Mutations in a nanobody designed against a clostridial carrier domain-containing protein

The target was a carrier domain-containing protein from Clostridia, represented by this sequence: MEFKEFLAELADLLEVDAEDLNDDYELDSENFDSVAVVSTIALIDEYFDVTVNGKSLSQAKTVGEVMDLIKKAKED

The starting nanobody, numbered sequentially along its chain, was: QVQLVESGGGLVQPGGRLRLSCAASGFTDSILEMQWYRQSPGTERELVAAIIISIGDTDYGDSVKGRFTISRDNAKTTVYLEMNSLKPEDTATYYCSADTYRDDYWGRGTQVTVSS

Predicted complex (target, then binder):
Amino acid sequence: MEFKEFLAELADLLEVDAEDLNDDYELDSENFDSVAVVSTIALIDEYFDVTVNGKSLSQAKTVGEVMDLIKKAKED
Amino acid sequence: QVQLVESGGGLVQPGGRLRLSCAASGFTDSILEMQWYRQSPGTERELVAAIIISIGDTDYGDSVKGRFTISRDNAKTTVYLEMNSLKPEDTATYYCSADTYRDDYWGRGTQVTVSS
């Protein structure tokens, strides 16, 4: 499954254009609320077949930190 | 400035092996995924293998599963394609590509010819 499709869906969740995402793109309670966090957990499971802890995901400050959580989950 | 440079192509007999390399340089954005594509004259370019650079997840075209392996170095600036049990049908120009958040980039390609 293509990683760019994951990013496009993540951008939709955050209500931003995919081309504006980068590792330093900031997440806060406005763009990454509890609904977005739950949706992102499901998206990560769909594309990478791993489950990321929801509390950890809700504490992520940037898109890069979300990617780091996925990487840690894959290493387990 | 941005470059993808393929190397390692050549002429090999059926049943042989080759290792392709793709070196990425000049990127200012994170490289998210790199791929190998191939194209024979008169055909469309087809995906051979892909790797998500940060995570290491891989995917392969059905015709190469079990014979080809994509991998990356730890610096994540070079990806490799190890090609085993090569067949005449694998003859093609092999292209490296890299995706960033904003753009896709392509190398110039390297020729692989599998012939008796």
């Amino acid at each position: 499954m293509e990683f760019k499709e994951f990013l496009a869906e993540l951008a939709d969740l955050l209500e931003v254009d995919a081309e504006d995402l980068n590792d330093d793109y900031e997440l806060d309670s406005e763009n990454f609320d509890s609904v977005a966090v739950v949706s992102t957990i499901a998206l990560i499971d769909e594309y990478f077949d791993v489950t990321v802890n929801g509390k950890s995901l809700s504490q992520a400050k940037t898109v890069g930190e979300v990617m780091d959580l996925i990487k840690k989950a894959k290493e387990d | 400035q941005v470059q993808l440079v393929e190397s390692g192509g050549g002429l090999v007999q059926p049943g042989g092996r080759l290792r392709l390399s793709c070196a990425a340089s000049g990127f200012t954005d994170s490289i998210l995924e790199m791929q190998w594509y191939r194209q024979s004259p008169g055909t469309e370019r087809e995906l051979v293998a892909a790797i998500i650079i940060s995570i290491g997840d891989t995917d392969y075209g059905d015709s190469v599963k079990g014979r080809f392996t994509i991998s990356r170095d730890n610096a994540k600036t070079t990806v490799y394609l190890e090609m085993n049990s090569l067949k005449p049908e694998d003859t093609a120009t092999y292209y490296c590509s890299a995706d960033t958040y904003r753009d896709d980039y392509w190398g110039r390609g390297t020729q692989v010819t599998v012939s008796s």

All structures were generated by modelling, and every effect on binding was predicted from those structures rather than measured.

The first mutant carried S54->W in CDR2, where the serine had only grazed target K71. Predicted affinity rose, and the mutant became the parent sequence. The nanobody shifted its pose, with W54 lying against target F3, L7, L21, N22, V63 and M67, and framework residue K76 formed a salt bridge to target D23. The broad indole ring probably helped by covering a largely hydrophobic patch that serine was too small and polar to use.

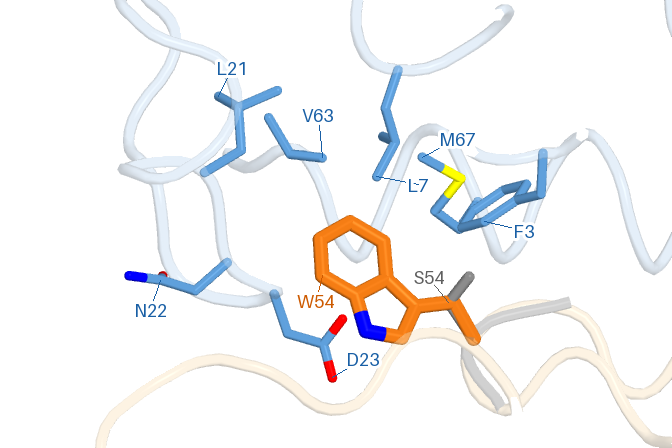
S54->W with target F3, L7, L21, V63 and M67, the old binder overlaid on the new pose, showing the old side chain in gray, the new one in orange and target residues in blue. Only one of the repeated predictions is pictured each time, with dashes for its possible hydrogen bonds; the description keeps to bonds found in a majority of the models.

The next mutant combined I55->N and G56->D in CDR2. I55 had rested against target F48 and M67, while G56 had no consistent partner. The result was a large predicted gain, and both mutations entered the parent sequence. The pose moved again, and N55 hydrogen-bonded to target D68, to the backbone of M67 and, through its own backbone, to K71. D56 only brushed target K71, but binder T58 gained a backbone hydrogen bond to target K74, and a like-charge approach between binder R72 and target K71 disappeared. The new hydrogen bonds plausibly contributed, although the effects of the two mutations were not separated.

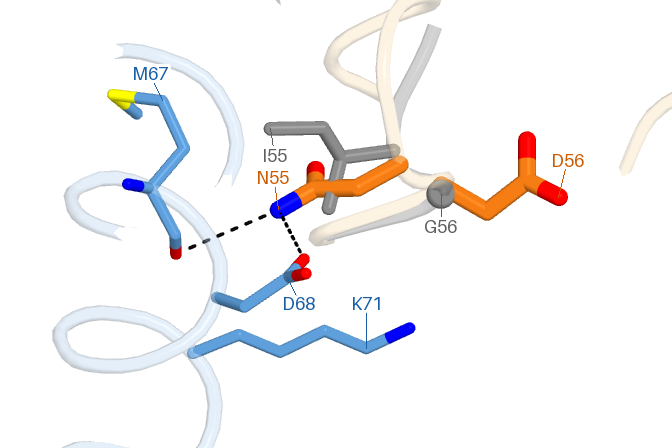
I55->N and G56->D with target M67, D68 and K71, the old binder overlaid on the new pose.

D56->E lengthened the CDR2 aspartate that lay in light contact with target K71. It was computed to be highly unfavorable and was not kept. The mutant could not be placed reliably on the target. Since the charge was unchanged, the shorter aspartate may have mattered for the shape of the loop, but its sparse contacts did not explain the result.

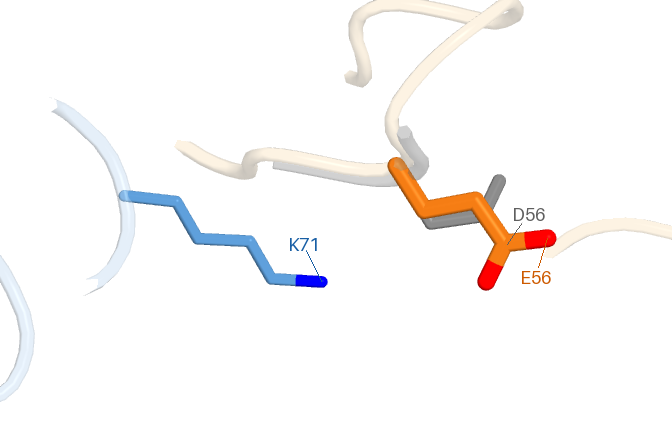
D56->E, overlaid on the earlier pose, with target K71.

W54->D replaced the CDR2 tryptophan that touched target F3, L7, L21, N22, D23, V63 and M67. Predicted affinity fell sharply, and W54 was retained. No dependable binding pose emerged. Aspartate probably left the hydrophobic patch uncovered while bringing a negative charge close to target D23.

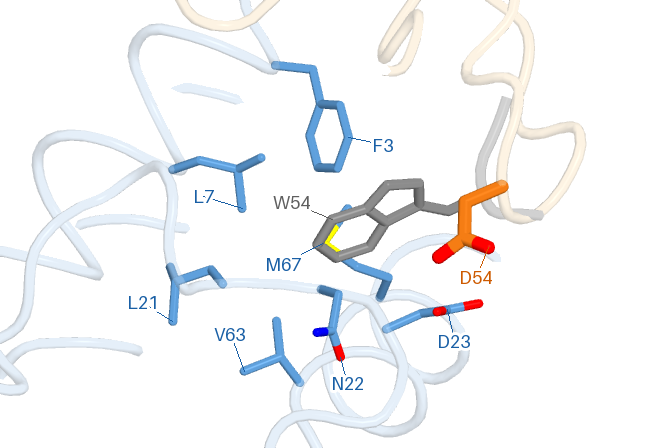
W54->D, overlaid on the earlier pose, with target F3, L7, L21, D23, V63 and M67.

In CDR3, Y101->L changed a tyrosine that lay against target L7, A18 and E19 and hydrogen-bonded to the backbone of A18 and L21. The mutation was predicted to be very harmful and was dropped. Leucine still reached target K4, L7, A18 and L21 but made neither hydrogen bond. In CDR2, W54 lost target F3 and N55 lost its bond to target D68. This site seemed to require more than hydrophobic contact, and tyrosine offered both a ring and a hydroxyl able to bond to exposed backbone.

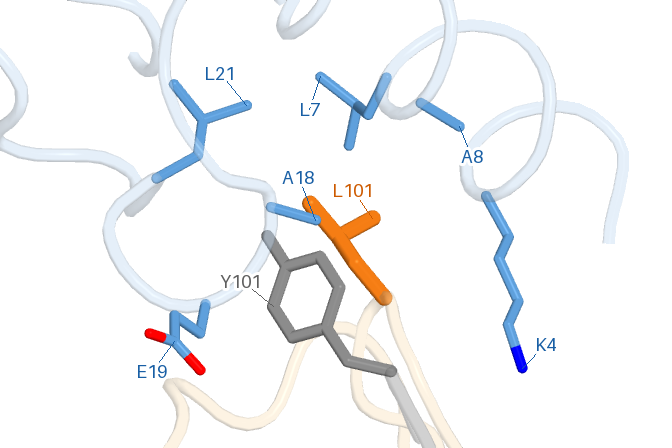
Y101->L with target K4, L7, A18, E19 and L21.

D59->L altered a CDR2 aspartate that rested against target M1. It brought a large predicted loss, leaving the parent sequence unchanged. Modelling did not settle on a trustworthy complex. Although leucine might have seemed a natural partner for methionine, the position may have needed a polar side chain, for reasons the contacts did not reveal.

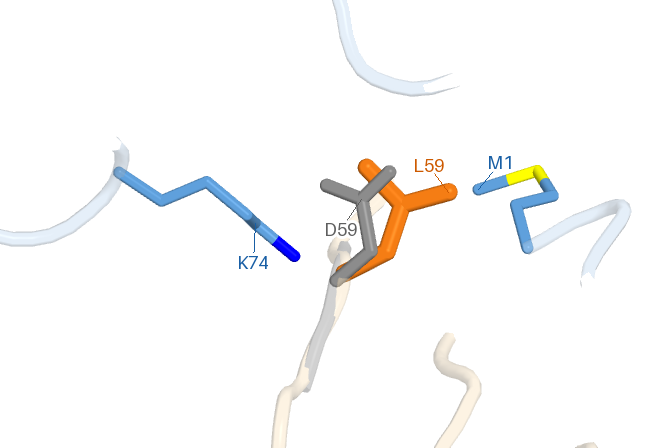
D59->L, overlaid on the earlier pose, with target M1 and K74.

Nearby, D57->M replaced an aspartate that touched target K71 and K74 and formed a salt bridge with the latter. The mutation was predicted to improve binding and joined the parent sequence. M57 stayed in contact with both lysines and also reached target M1, F48 and I70, while binder D59 took over the salt bridge to K74. The flexible, nonpolar methionine probably added hydrophobic burial at little electrostatic cost, because a neighbor supplied the charge pair.

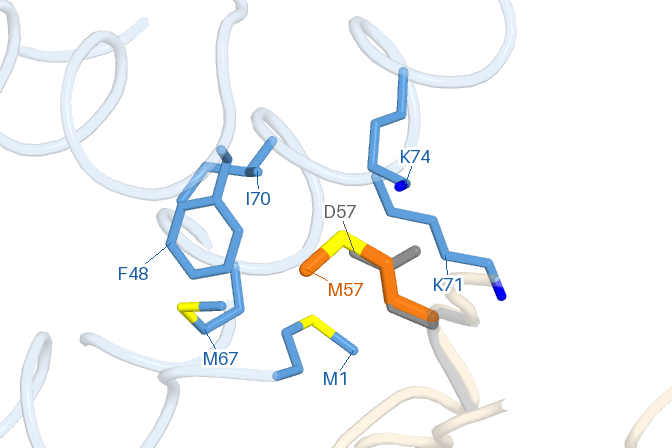
D57->M with target M1, F48, I70, K71 and K74.

I52->W enlarged a CDR2 residue that sat against target M1 and F3. It was computed to be strongly unfavorable, so isoleucine stayed. W52 contacted target F3, L7 and M67, but binder L32 lost F3 and L7, and binder W54 also lost F3. The added ring apparently competed for a surface that its neighbors already covered.

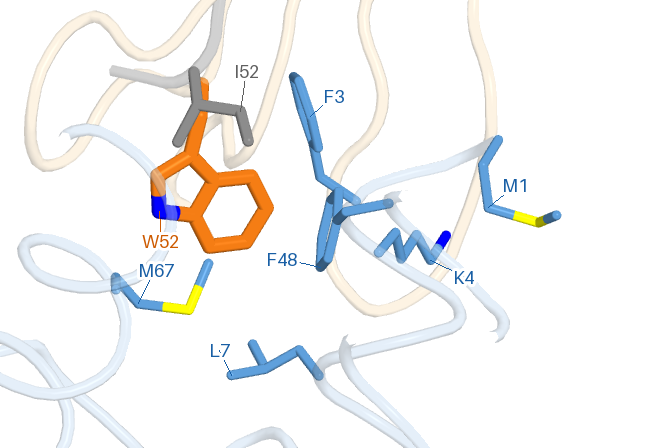
I52->W with target M1, F3, L7 and M67.

A double mutant exchanged aromatic residues through W54->Y and Y101->W. W54 had covered the patch around target F3, V63 and M67, and Y101 had touched target L7, A18 and E19 while bonding to the target backbone. Predicted affinity fell steeply, and neither mutation was kept. Y54 hydrogen-bonded to the backbone of target L21 but did not reach V63 or M67. W101 spread over target K4, L7, A8, A18 and E19 without the tyrosine's hydrogen bonds. Each ring gave up something its predecessor had provided, so either could have caused the loss.

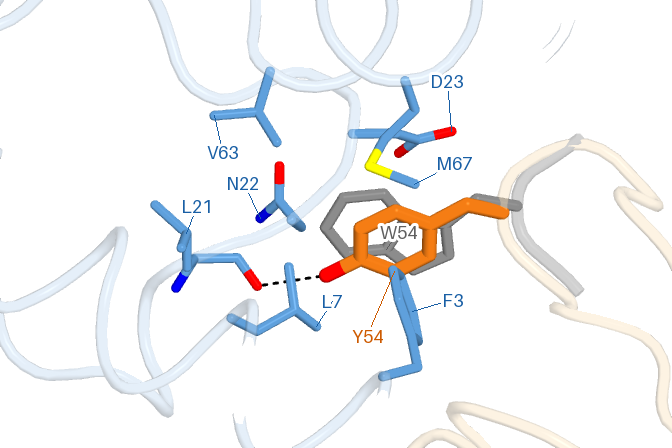
W54->Y with target F3, L7, L21, D23, V63 and M67.

L32->W in CDR1 was paired with D103->W in CDR3. L32 had contacted target F3, K4 and L7, whereas D103 had only skimmed K4. The pair was predicted to impair binding severely and was set aside. W32 kept the leucine's partners and added target A18, and W103 remained at the fringe. Binder Y101, however, lost target L7 and its hydrogen bond to A18. Crowding of Y101 by W32 was a plausible cause, though a role for W103 could not be excluded.

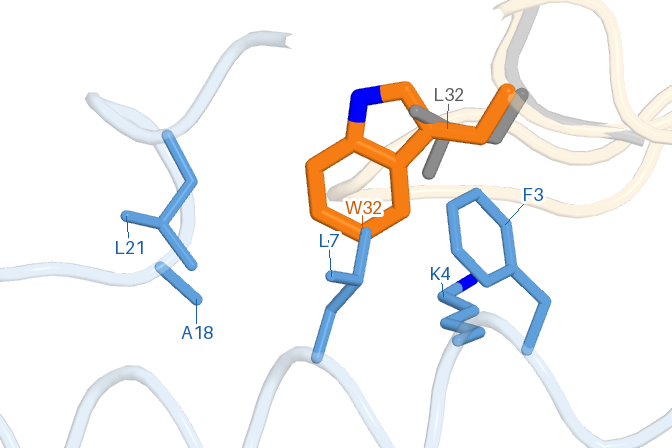
L32->W with target F3, K4, L7, A18 and L21.

W54->E and D59->W were introduced together in CDR2. W54 had spanned the target's hydrophobic patch, and D59 had touched target M1 and paired with K74. The outcome was a large predicted loss, and the parent sequence stood. E54 touched only target D23, a residue of like charge, while W59 kept M1 without the salt bridge. Binder N55 also lost its hydrogen bonds to target M67 and D68. Both mutations may have contributed, since an acid at position 54 and a hydrophobic residue at 59 had each been unfavorable alone.

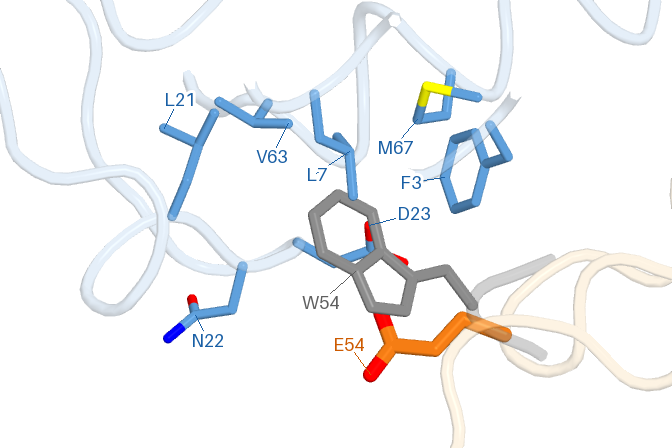
W54->E with target F3, L7, L21, D23, V63 and M67.

L32->M put an unbranched side chain in place of the CDR1 leucine that met target F3, K4 and L7. It was predicted to be harmful and was not adopted. Methionine touched the same residues, yet binder Y101 lost target L7 and its hydrogen bonds to the backbone of A18 and L21. Both replacements of L32 had thus coincided with a disturbed Y101, suggesting that the leucine's shape helped to seat the tyrosine.

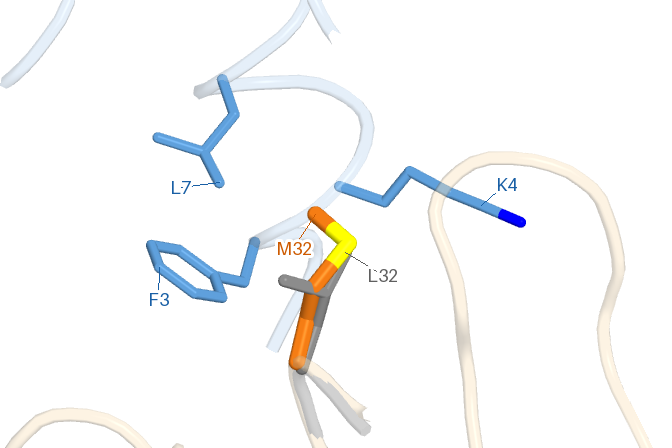
L32->M with target F3, K4 and L7.

T100->A trimmed a CDR3 residue whose backbone hydrogen-bonded to target K4. The mutation was predicted to be harmless, but it offered no clear gain and was not carried forward. Alanine preserved the bond, and binder R102 came into contact with target E19. The side chain probably mattered little because the interaction ran through the main chain.

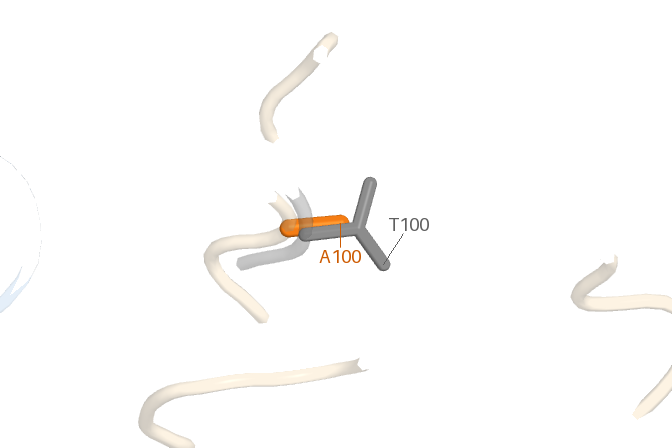
T100->A in the nanobody.

D103->Y placed an aromatic ring at the CDR3 position that made glancing contact with target K4. Predicted affinity was about the same, and D103 remained. Tyrosine engaged K4 no more closely than aspartate had, as expected for a peripheral site. This tolerance hinted that L32->W had been the more damaging mutation in its earlier pairing with D103->W.

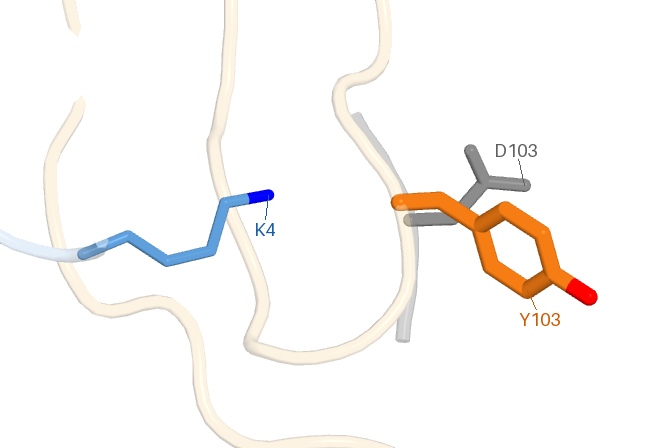
D103->Y with target K4.

W54->V substituted a small hydrophobic residue for the CDR2 ring that stretched from target F3 and L7 to V63 and M67. It was computed to be very unfavorable and was discarded. Valine reached only target D23, and binder N55 lost its hydrogen bond to target D68. Nonpolar character alone was apparently insufficient here without the size and flat face of the indole.

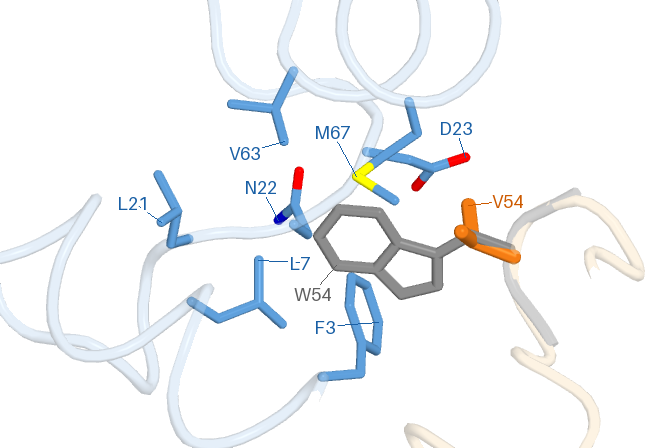
W54->V with target F3, L7, L21, D23, V63 and M67.

D59->N neutralized the CDR2 aspartate that touched target M1 and formed a salt bridge with K74. The mutation was computed to be roughly neutral, and the parent sequence kept D59. Asparagine made only faint contact with target K74, while binder E33 gained contact with target F3 and binder I52 with target F48. The salt bridge therefore seemed dispensable. Set beside the leucine mutant, this suggested that a small polar side chain mattered more than its charge.

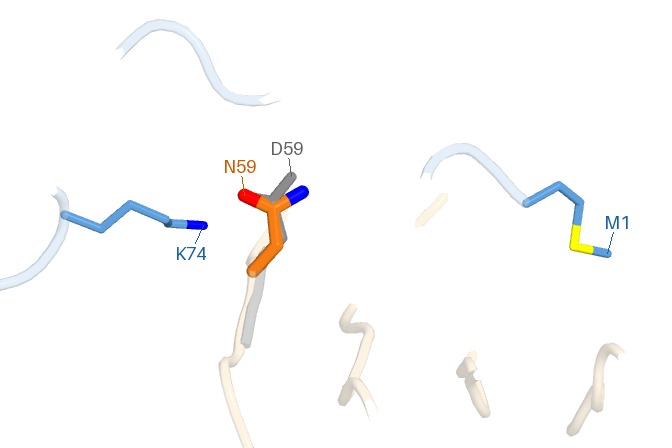
D59->N with target M1 and K74.

Another CDR2 mutant joined W54->I with M57->Y. W54 had occupied the patch around target F3 and L7, and M57 had lain against target M1, F48, I70, K71 and K74. The combination was predicted to impair binding greatly and was not retained. Y57 kept all of the methionine's partners, but I54 touched only target F3 and D23, and binder N55 lost its bond to target D68. By analogy with valine, the smaller residue at position 54 was the likelier cause, leaving the effect of Y57 unresolved.

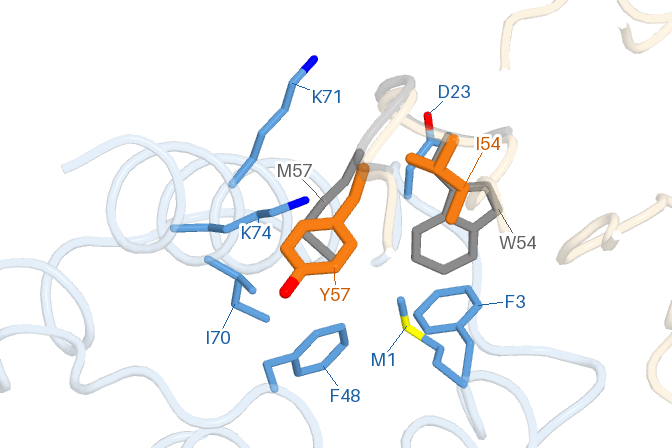
W54->I and M57->Y with target M1, F3, D23, F48, I70, K71 and K74.

I52->V and N55->S shortened two CDR2 side chains. I52 had contacted target M1 and F3, and N55 had hydrogen-bonded to target M67, D68 and K71. Predicted affinity fell by a wide margin, and both mutations were dropped. V52 kept only target F3, while S55 rested against target M67 with none of the asparagine's hydrogen bonds. Binder T58 also lost its backbone bond to target K74. Reduced reach at either position could have loosened the loop's fit.

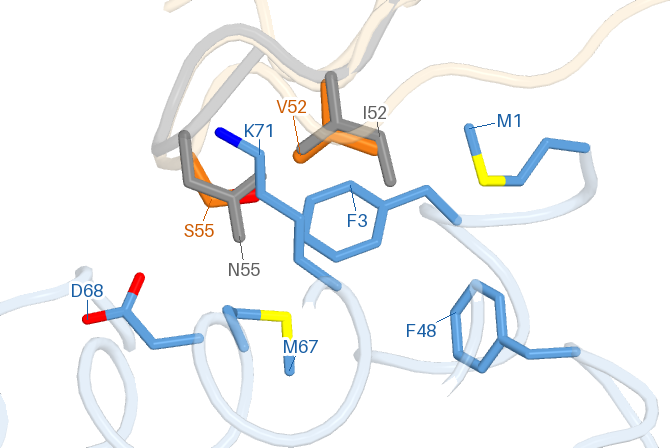
I52->V and N55->S with target M1, F3, M67, D68 and K71.

D99->I replaced a CDR3 aspartate that scarcely met target K4. There was no clear predicted gain or loss, and the parent sequence was left as it was. Isoleucine lay more fully against K4, but contact with a flexible lysine probably added too little to matter.

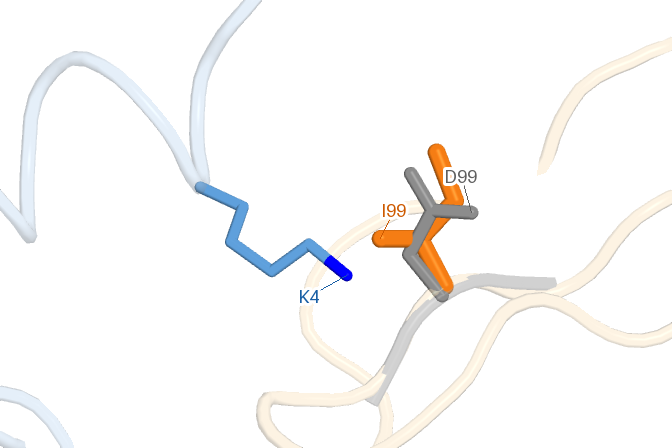
D99->I with target K4.

The best design overall carried S54->W, I55->N, G56->D and D57->M, all in CDR2. Its interface was modelled with confidence, and its predicted binding was far better than that of the starting nanobody. Its sequence was: QVQLVESGGGLVQPGGRLRLSCAASGFTDSILEMQWYRQSPGTERELVAAIIIWNDMTDYGDSVKGRFTISRDNAKTTVYLEMNSLKPEDTATYYCSADTYRDDYWGRGTQVTVSS

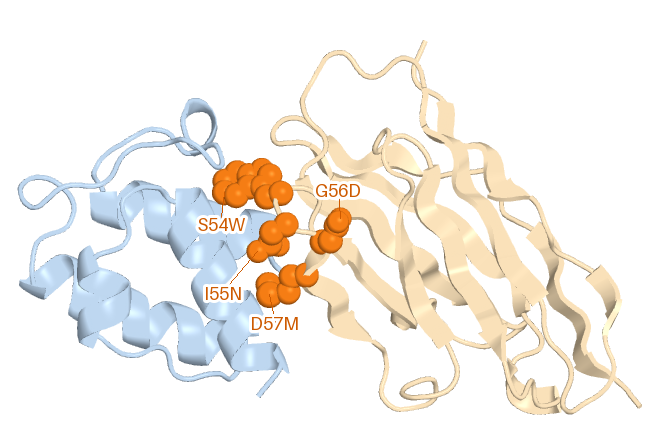
The whole final complex, with the target in pale blue, the nanobody in pale orange and the side chains that differ from the start as orange spheres.

Taken together, the predictions favored a binder that covered the target's hydrophobic surface with well-fitted side chains and placed hydrogen bonds around them. At binder position 54 they favored tryptophan, which spanned target F3, L7, L21, V63 and M67, and at 57 they preferred methionine to aspartate, extending the coverage to target M1, F48 and I70. Binder L32 and I52 supplied medium-sized, branched side chains around target F3. The favored polar anchors were binder N55, bonded to target M67, D68 and K71 and accompanied by aspartate at binder position 56, and binder Y101, bonded to the backbone of target A18 and L21. Binder position 59 suited a small polar residue, either aspartate or asparagine. Binder E33, T58 and D104 made further polar contacts but were never mutated, while positions 99, 100 and 103 each tolerated the single mutation tried alone there.

The predictions argued against smaller or acidic residues at binder position 54, tryptophan at 52, methionine at 32, glutamate at 56, and leucine at 59 or 101. More generally, they disfavored new contacts that came at the expense of those already made by W54, N55 and Y101.